Side-chain swaps in a minibinder against a PLAT domain-containing protein

The starting design was an 83-residue minibinder that lay along an exposed strand of its target, a PLAT domain-containing protein from Ignavibacteriota. All structures and binding effects described here were computational predictions, with no experimental measurements behind them.

Target sequence: MSSFGERVQLFWGSIDGSDGTGGSARETDGFLTVTLSGKDESWTYATAKITSSERGGSEVLGQLTWAYSAQQNFMKHISLTVPVKRGESFHVDWSDKREAKWITARLLWTPLLP

Starting binder sequence: NSLLELDQKEPPKVNIRKEIEEGHSVLVVDVVTASGRLFAHSAVYGTKEDLEKIKEMILDQLKEQFVNTTLVKKELEEFIARQ

Backbone model:
Amino acid sequence: MSSFGERVQLFWGSIDGSDGTGGSARETDGFLTVTLSGKDESWTYATAKITSSERGGSEVLGQLTWAYSAQQNFMKHISLTVPVKRGESFHVDWSDKREAKWITARLLWTPLLP
Amino acid sequence: NSLLELDQKEPPKVNIRKEIEEGHSVLVVDVVTASGRLFAHSAVYGTKEDLEKIKEMILDQLKEQFVNTTLVKKELEEFIARQ
Repeated sequence: MSSFGERVQLFWGSIDGSDGTGGSARETDGFLTVTLSGKDESWTYATAKITSSERGGSEVLGQLTWAYSAQQNFMKHISLTVPVKRGESFHVDWSDKREAKWITARLLWTPLLP
Repeated sequence: NSLLELDQKEPPKVNIRKEIEEGHSVLVVDVVTASGRLFAHSAVYGTKEDLEKIKEMILDQLKEQFVNTTLVKKELEEFIARQ
């Protein structure tokens, strides 16, 4: 029977200075959780698109979109969890963004052990 | 009969709802595959003026999620009008 392994943080940082991040081929099946977190100081729009490198190309596993206007002292978090198979690599692309100075992305991997 | 075969046969389902979070109205758009997996999750909130400025970008992103945007556009426009 399967059980969850140790949760691993793969990335935690601003999306303003980069267009994405990725992970190497997974050693197990598991779940990738992507969270976008933002402080409400200006207009913000950001999309995180999750793709797998399976099948010789890319397959979109999911997408997380955040759009809001500034509201003081209002911190928001949105997230999406997608399954990823053993042997797959993945990429999370957030190049489609606007006014994203105060948005961070966090990627957590939860392995599913045999 | 596999979950992959079901997803190939049937289009994803769009769930659109309004939620209240810490006193703010939030429009939530979920795209769920035929097999029941959450494929895309979008949260939209802000003033009427600000949302009008980014409305088309939001709709463009939702079109990329393989959904019929006519209903989503109507719901988004109605949500914005009430802000």

The binder's third strand paired backbone to backbone with the target from Gln63 to Ser69. Its second helix covered target Trp43, Tyr45, Thr47 and Lys49, while binder Glu22 and His24 rested against target Phe74. Each mutant was compared with the baseline, the best design up to that point.

1. Binder Ala40, in the third strand, was swapped to Val, and the mutant was predicted to associate far more readily than the starting design. Alanine had rested against target Gln63. Valine made backbone hydrogen bonds with target Gln63 and Thr65, a role previously held by binder His41, and binder Leu38 now paired with target Leu61. The strand thus appeared to have slipped by one residue, perhaps into a better register helped by valine's preference for sheets. This mutant became the baseline.

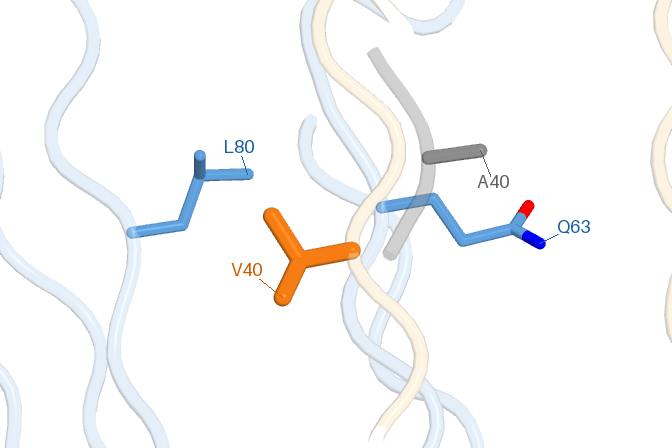
Ala40 to Val near target Gln63 and Leu80, with the old binder laid onto the new pose, the old side chain gray, the new one orange and target residues blue. Each close-up shows one of several predicted models, with close polar atoms joined by dashes; the discussion ignores those that don't recur across predictions.

2. Binder Lys53 to Ser and Glu64 to His were made together in the second helix. According to the model, the pair likely diminished binding greatly. Lys53 had lain against target Trp43, and Glu64 had formed a salt bridge with target Lys49. The binder adopted a different pose, with Ser53 beside target Phe4 and Phe31 and His64 lacking a consistent partner. Either lost contact could have mattered, and the two swaps were not separated.

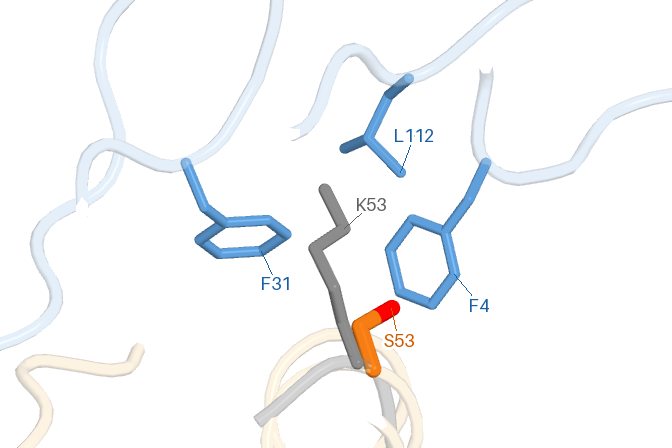
Lys53 to Ser near target Phe4, Phe31 and Leu112, with the old binder laid onto the new pose.

3. Binder His24, in the second strand, was swapped to Glu. Computationally, this mutant bound much less favorably than the baseline. Histidine had rested on target Phe74, whereas glutamate touched target Gln72 and formed a salt bridge with target Lys76. The pose shifted, and binder Leu38 lost its backbone pairing with target Leu61. The new charge pair apparently could not replace a ring against the aromatic target surface.

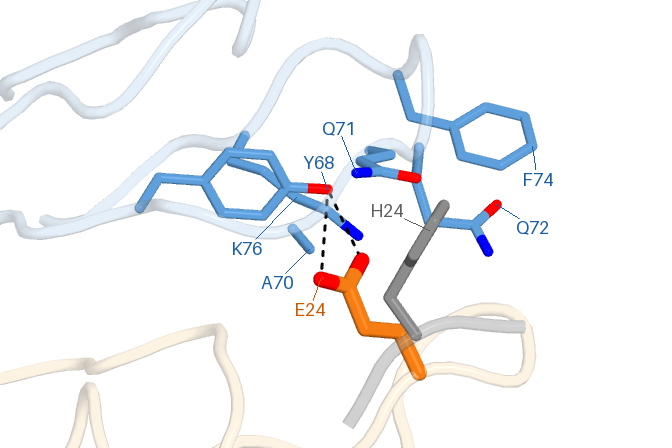
His24 to Glu, with target Gln72, Phe74 and Lys76 among the residues drawn.

4. With binder Lys9 to Leu in the first helix and His41 to Phe in the third strand, the design was expected to bind more avidly. Position 9 had no persistent target contact in either form, and both rings at position 41 lay against target Thr65. Binder Met57 also gained contact with Thr65, and binder Gln61 a hydrogen bond to target Gln63. A more hydrophobic ring may have settled the neighboring helix, but neither swap could be credited alone. Both were carried into the baseline.

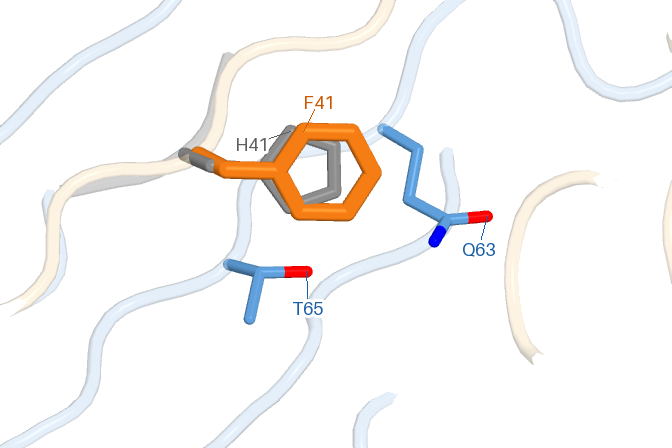
His41 to Phe beside target Gln63 and Thr65.

5. Binder Ser42, in the third strand, was swapped to Thr, giving a mutant predicted to associate less readily than the baseline. Threonine kept the backbone bonds to target Thr65 and Ala67 and the contact with target Ile78, but touched target Lys76 without serine's hydrogen bond. Binder Val44 also lost contact with Lys76. The added methyl group may have crowded this part of the paired strands.

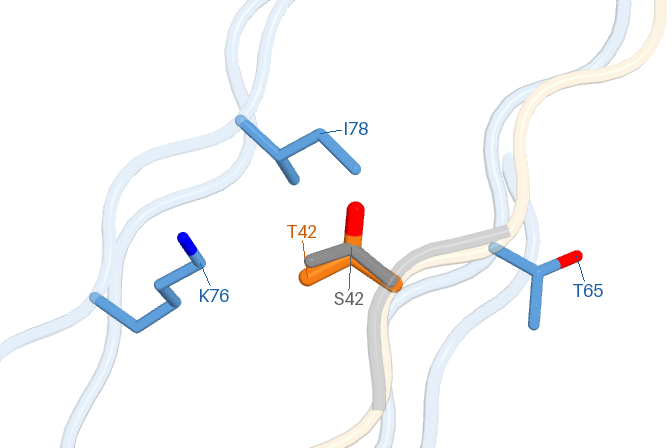
Ser42 to Thr among target Thr65, Lys76 and Ile78.

6. Binder Phe39 to Leu, also in the third strand, likely weakened binding in the model's estimate. Both side chains lay against target Gln63, so the contacts did not explain the decline. A flat ring may simply have covered the glutamine better.

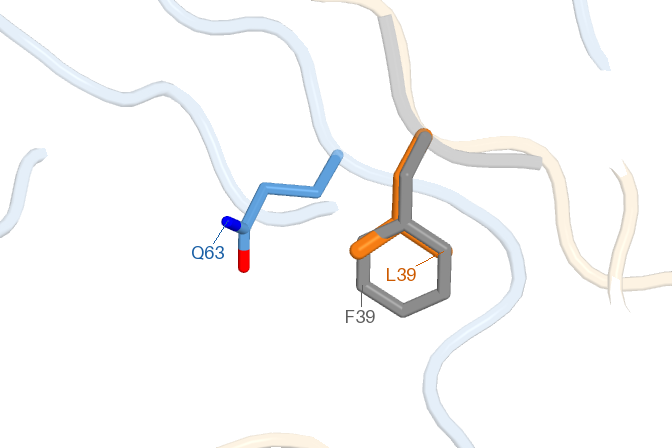
Phe39 to Leu beside target Gln63.

7. The mutant carrying binder Ala43 to Trp, further along that strand, was computed to bind far less favorably than the baseline. Alanine had sat against target Ala67, and with tryptophan the complex could not be placed reliably. The bulky indole probably had no room where two methyl groups had met.

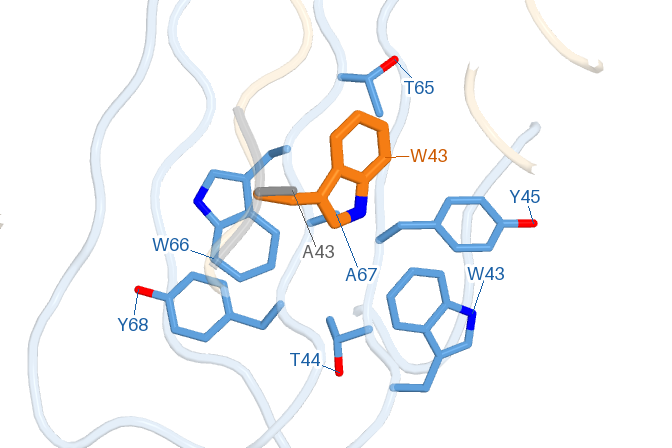
Ala43 to Trp laid onto the earlier design's pose, with target Trp43, Tyr45 and Ala67 among the residues drawn.

8. With binder His24 to Val in the second strand and Gln65 to Lys in the second helix, the design was expected to bind much less avidly. Valine still touched target Gln72 but lost histidine's hydrogen bond to it and the contact with target Phe74. Gln65 had rested on target Val60, whereas lysine brought a positive charge close to target Lys49. Loss of the ring and charge repulsion were both plausible causes, and their shares were unresolved.

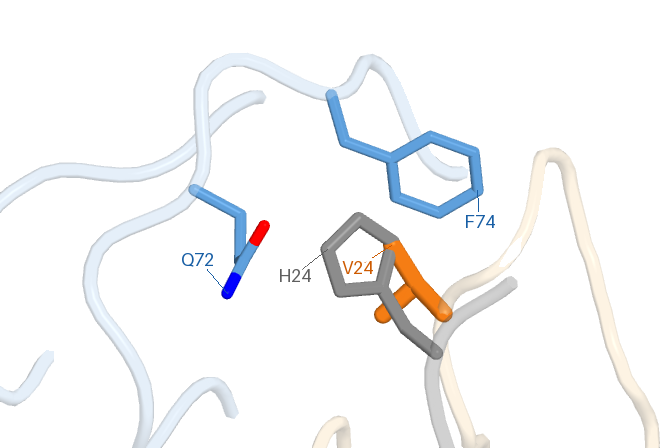
His24 to Val beside target Gln72 and Phe74.

9. Binder Lys73, in the third helix, was swapped to Glu, and the mutant was predicted to associate more readily than the baseline. Neither residue made a lasting contact with the target, so the interface offered no explanation. The charge reversal might have acted through the binder's own fold or through longer-range electrostatics. The swap was kept in the baseline.

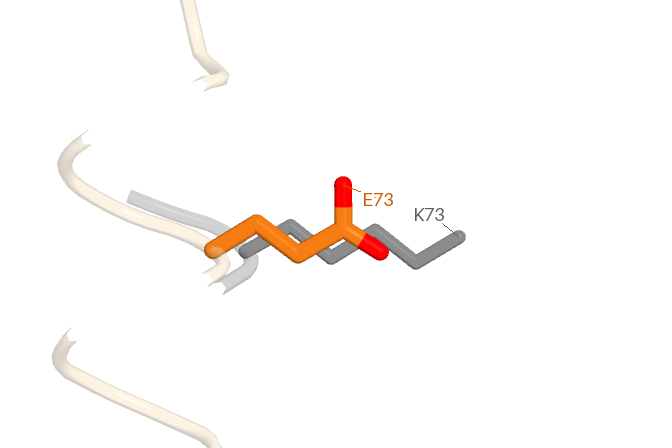
Lys73 to Glu, with no target residue near enough to be drawn.

10. Binder Gln61 to Phe, in the second helix, likely reduced binding sharply, according to the model. Glutamine had been hydrogen-bonded to target Thr47, Gln63 and Thr65. The phenyl ring lay against target Tyr45 and Thr65 but could make none of those bonds, and binder Leu38 lost its pairing with target Leu61. This polar patch appeared to need a hydrogen-bonding partner more than a hydrophobic cover.

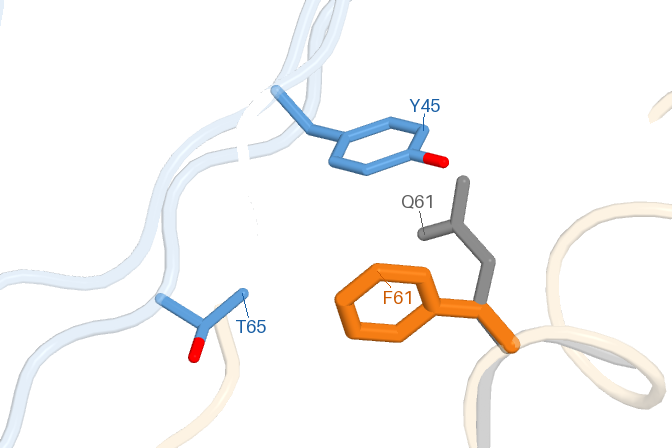
Gln61 to Phe near target Tyr45 and Thr65, with the old binder laid onto the new pose.

11. The mutant carrying binder Leu38 to Ile, in the third strand, was computed to bind comparably to the baseline. Isoleucine preserved the backbone bonds to target Leu61 and Gln63 and the contact with target Leu80, although binder Ile54 lost touch with target Trp43. Either aliphatic shape seemed to suit the site. The baseline retained leucine.

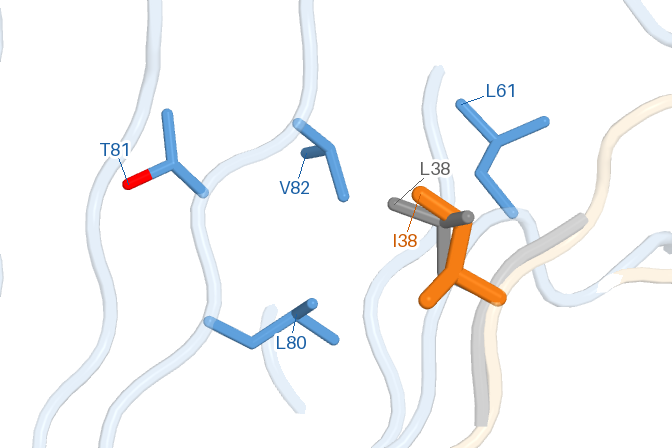
Leu38 to Ile among target Leu61, Leu80, Thr81 and Val82.

12. With binder Gln61 to Asn in the second helix, the design was expected to bind far less avidly. Asparagine kept the hydrogen bond to target Gln63 but lost those to target Thr47 and Thr65. Taken with the phenylalanine mutant, this suggested that the site required both an amide and the reach of glutamine's extra methylene group.

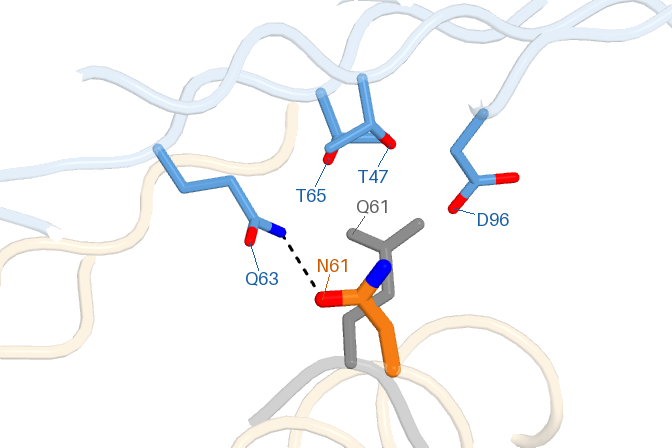
Gln61 to Asn among target Thr47, Gln63, Thr65 and Asp96.

13. Binder Ser42 was swapped to Gly in the third strand, and the mutant was predicted to associate about as readily as the baseline. Backbone pairing with target Thr65 and Ala67 survived, while the contacts with target Lys76 and Ile78 disappeared. Binder Val40 gained contact with target Leu80, and binder Ile54 with target Ser69. Serine's bond to Lys76 therefore looked dispensable, making bulk the likelier explanation for the threonine result. Serine stayed in the baseline.

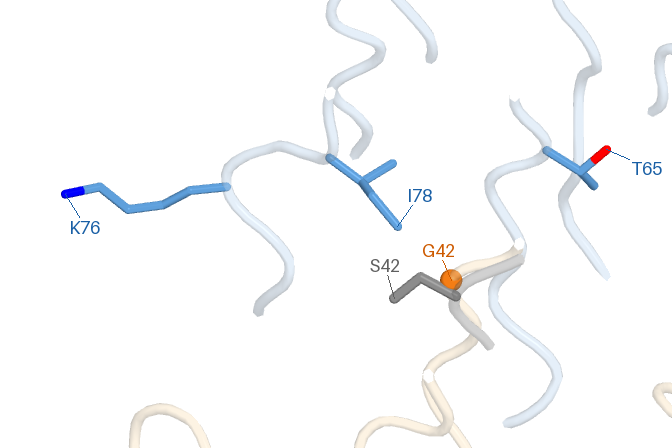
Ser42 to Gly among target Thr65, Lys76 and Ile78.

14. Binder Leu38 to Lys, in the third strand, likely impaired binding severely, by the model's account. Leucine had lain against target Leu80 while its backbone paired with target Leu61 and Gln63. The mutant gave no dependable binding arrangement. Since isoleucine had been tolerated, the probable difficulty was placing a charge against a hydrophobic patch.

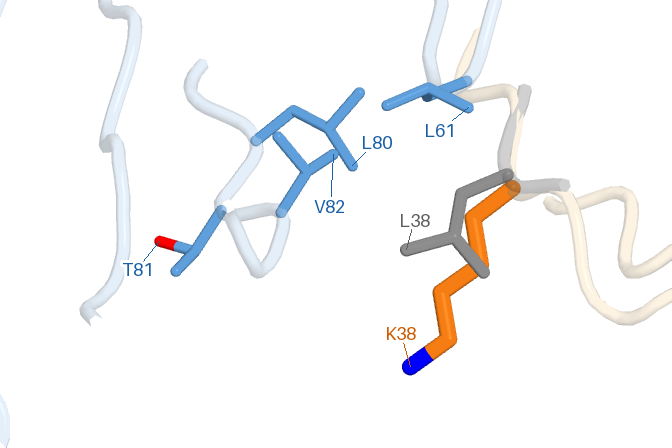
Leu38 to Lys laid onto the earlier design's pose, near target Leu61, Leu80, Thr81 and Val82.

15. The mutant carrying binder Met57 to Phe, in the second helix, was computed to bind much less favorably than the baseline. Both residues touched target Trp43, Tyr45 and Thr65, but binder Gln61 exchanged its hydrogen bond to target Thr65 for one to target Asp96. The rigid ring may have fitted less well than flexible methionine and disturbed the neighboring glutamine.

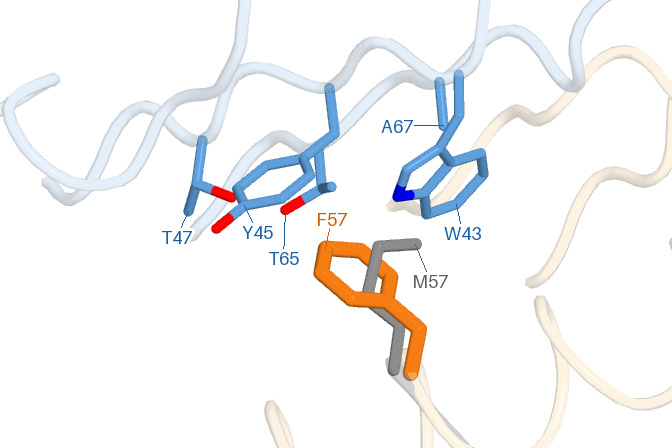
Met57 to Phe, with target Trp43, Tyr45 and Thr65 among the residues drawn.

16. With binder Leu4 to Phe in the first helix, the design was expected to bind much less avidly. Leucine had rested against target Glu59, whereas phenylalanine only grazed target Ser58, and binder Arg37 lost contact with target Leu61. The ring may have unsettled this end of the interface, though these modest changes did not fully explain so large an effect.

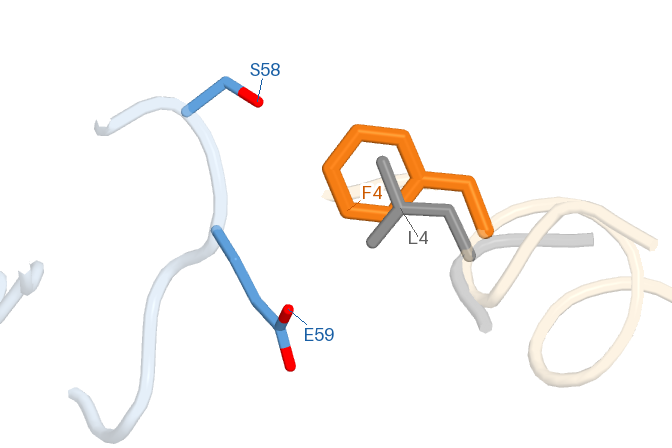
Leu4 to Phe beside target Ser58 and Glu59.

17. Binder Ile54, in the second helix, was swapped to Thr, and the predicted association was about the same as for the baseline. Isoleucine had lain against target Trp43, which the smaller, more polar threonine scarcely reached. That contact seemed to contribute little, perhaps because binder Lys53 and Met57 also covered the tryptophan. The swap was not adopted.

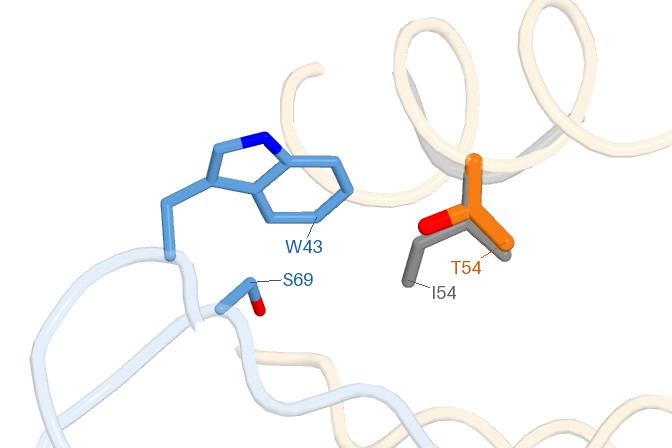
Ile54 to Thr near target Trp43 and Ser69.

18. Binder Phe41 to Tyr, in the third strand, likely diminished binding in the model. Both rings lay against target Thr65, and binder Glu64 was no longer close to the like-charged target Asp96, so the contacts did not account for the decline. The added hydroxyl may have been costly to shield from water without a partner.

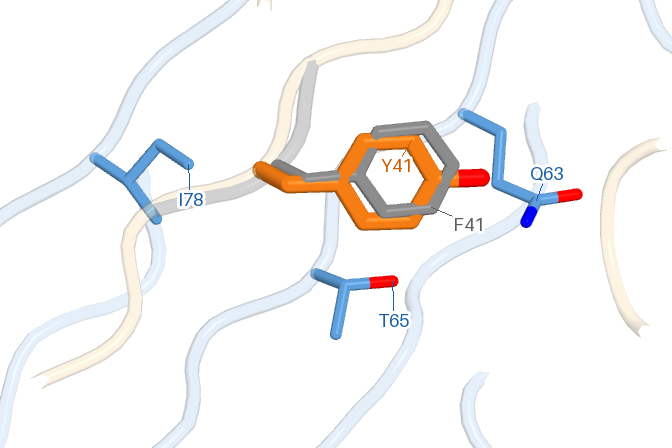
Phe41 to Tyr among target Gln63, Thr65 and Ile78.

The best design overall was mutant 9, which combined Lys9 to Leu, Ala40 to Val, His41 to Phe and Lys73 to Glu. It was predicted to bind far better than the starting design, with a confidently modelled interface.

Final binder sequence: NSLLELDQLEPPKVNIRKEIEEGHSVLVVDVVTASGRLFVFSAVYGTKEDLEKIKEMILDQLKEQFVNTTLVEKELEEFIARQ

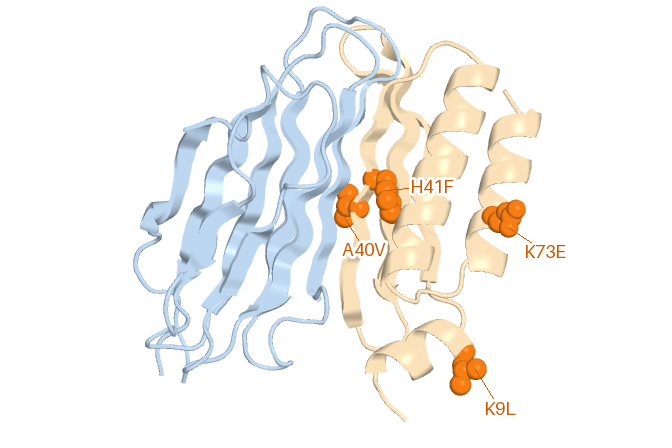
The whole final complex, with the target pale blue, the binder pale orange and side chains that differ from the start shown as orange spheres.

The predictions favored a binder strand paired with the target from Leu61 to Ser69, through the backbones of binder positions 38, 40, 42 and 44. Along it, they favored Leu or Ile at 38 against target Leu80, Val at 40, and Phe at both 39 and 41, over target Gln63 and Thr65. Small residues suited the next positions: Ser or Gly at 42, and Ala at 43 facing target Ala67.

In the second helix, the predictions favored Gln61 for its hydrogen bonds to target Thr47, Gln63 and Thr65, and flexible Met57 against target Trp43 and Tyr45, while position 54 accepted Ile or Thr. At the ends of the interface, they favored binder His24 by target Gln72 and Phe74, and binder Leu4 by target Glu59. Binder Glu73 helped without touching the target. Support for binder Leu9, Lys53, Glu64 and Gln65 came only from paired swaps, although the last two were consistent with keeping negative rather than positive charge near target Lys49.

The predictions disfavored lysine at binder position 38, added bulk at 42 or 43, phenylalanine at 4 or 57, leucine at 39, tyrosine at 41, and the tested replacements of His24 and Gln61.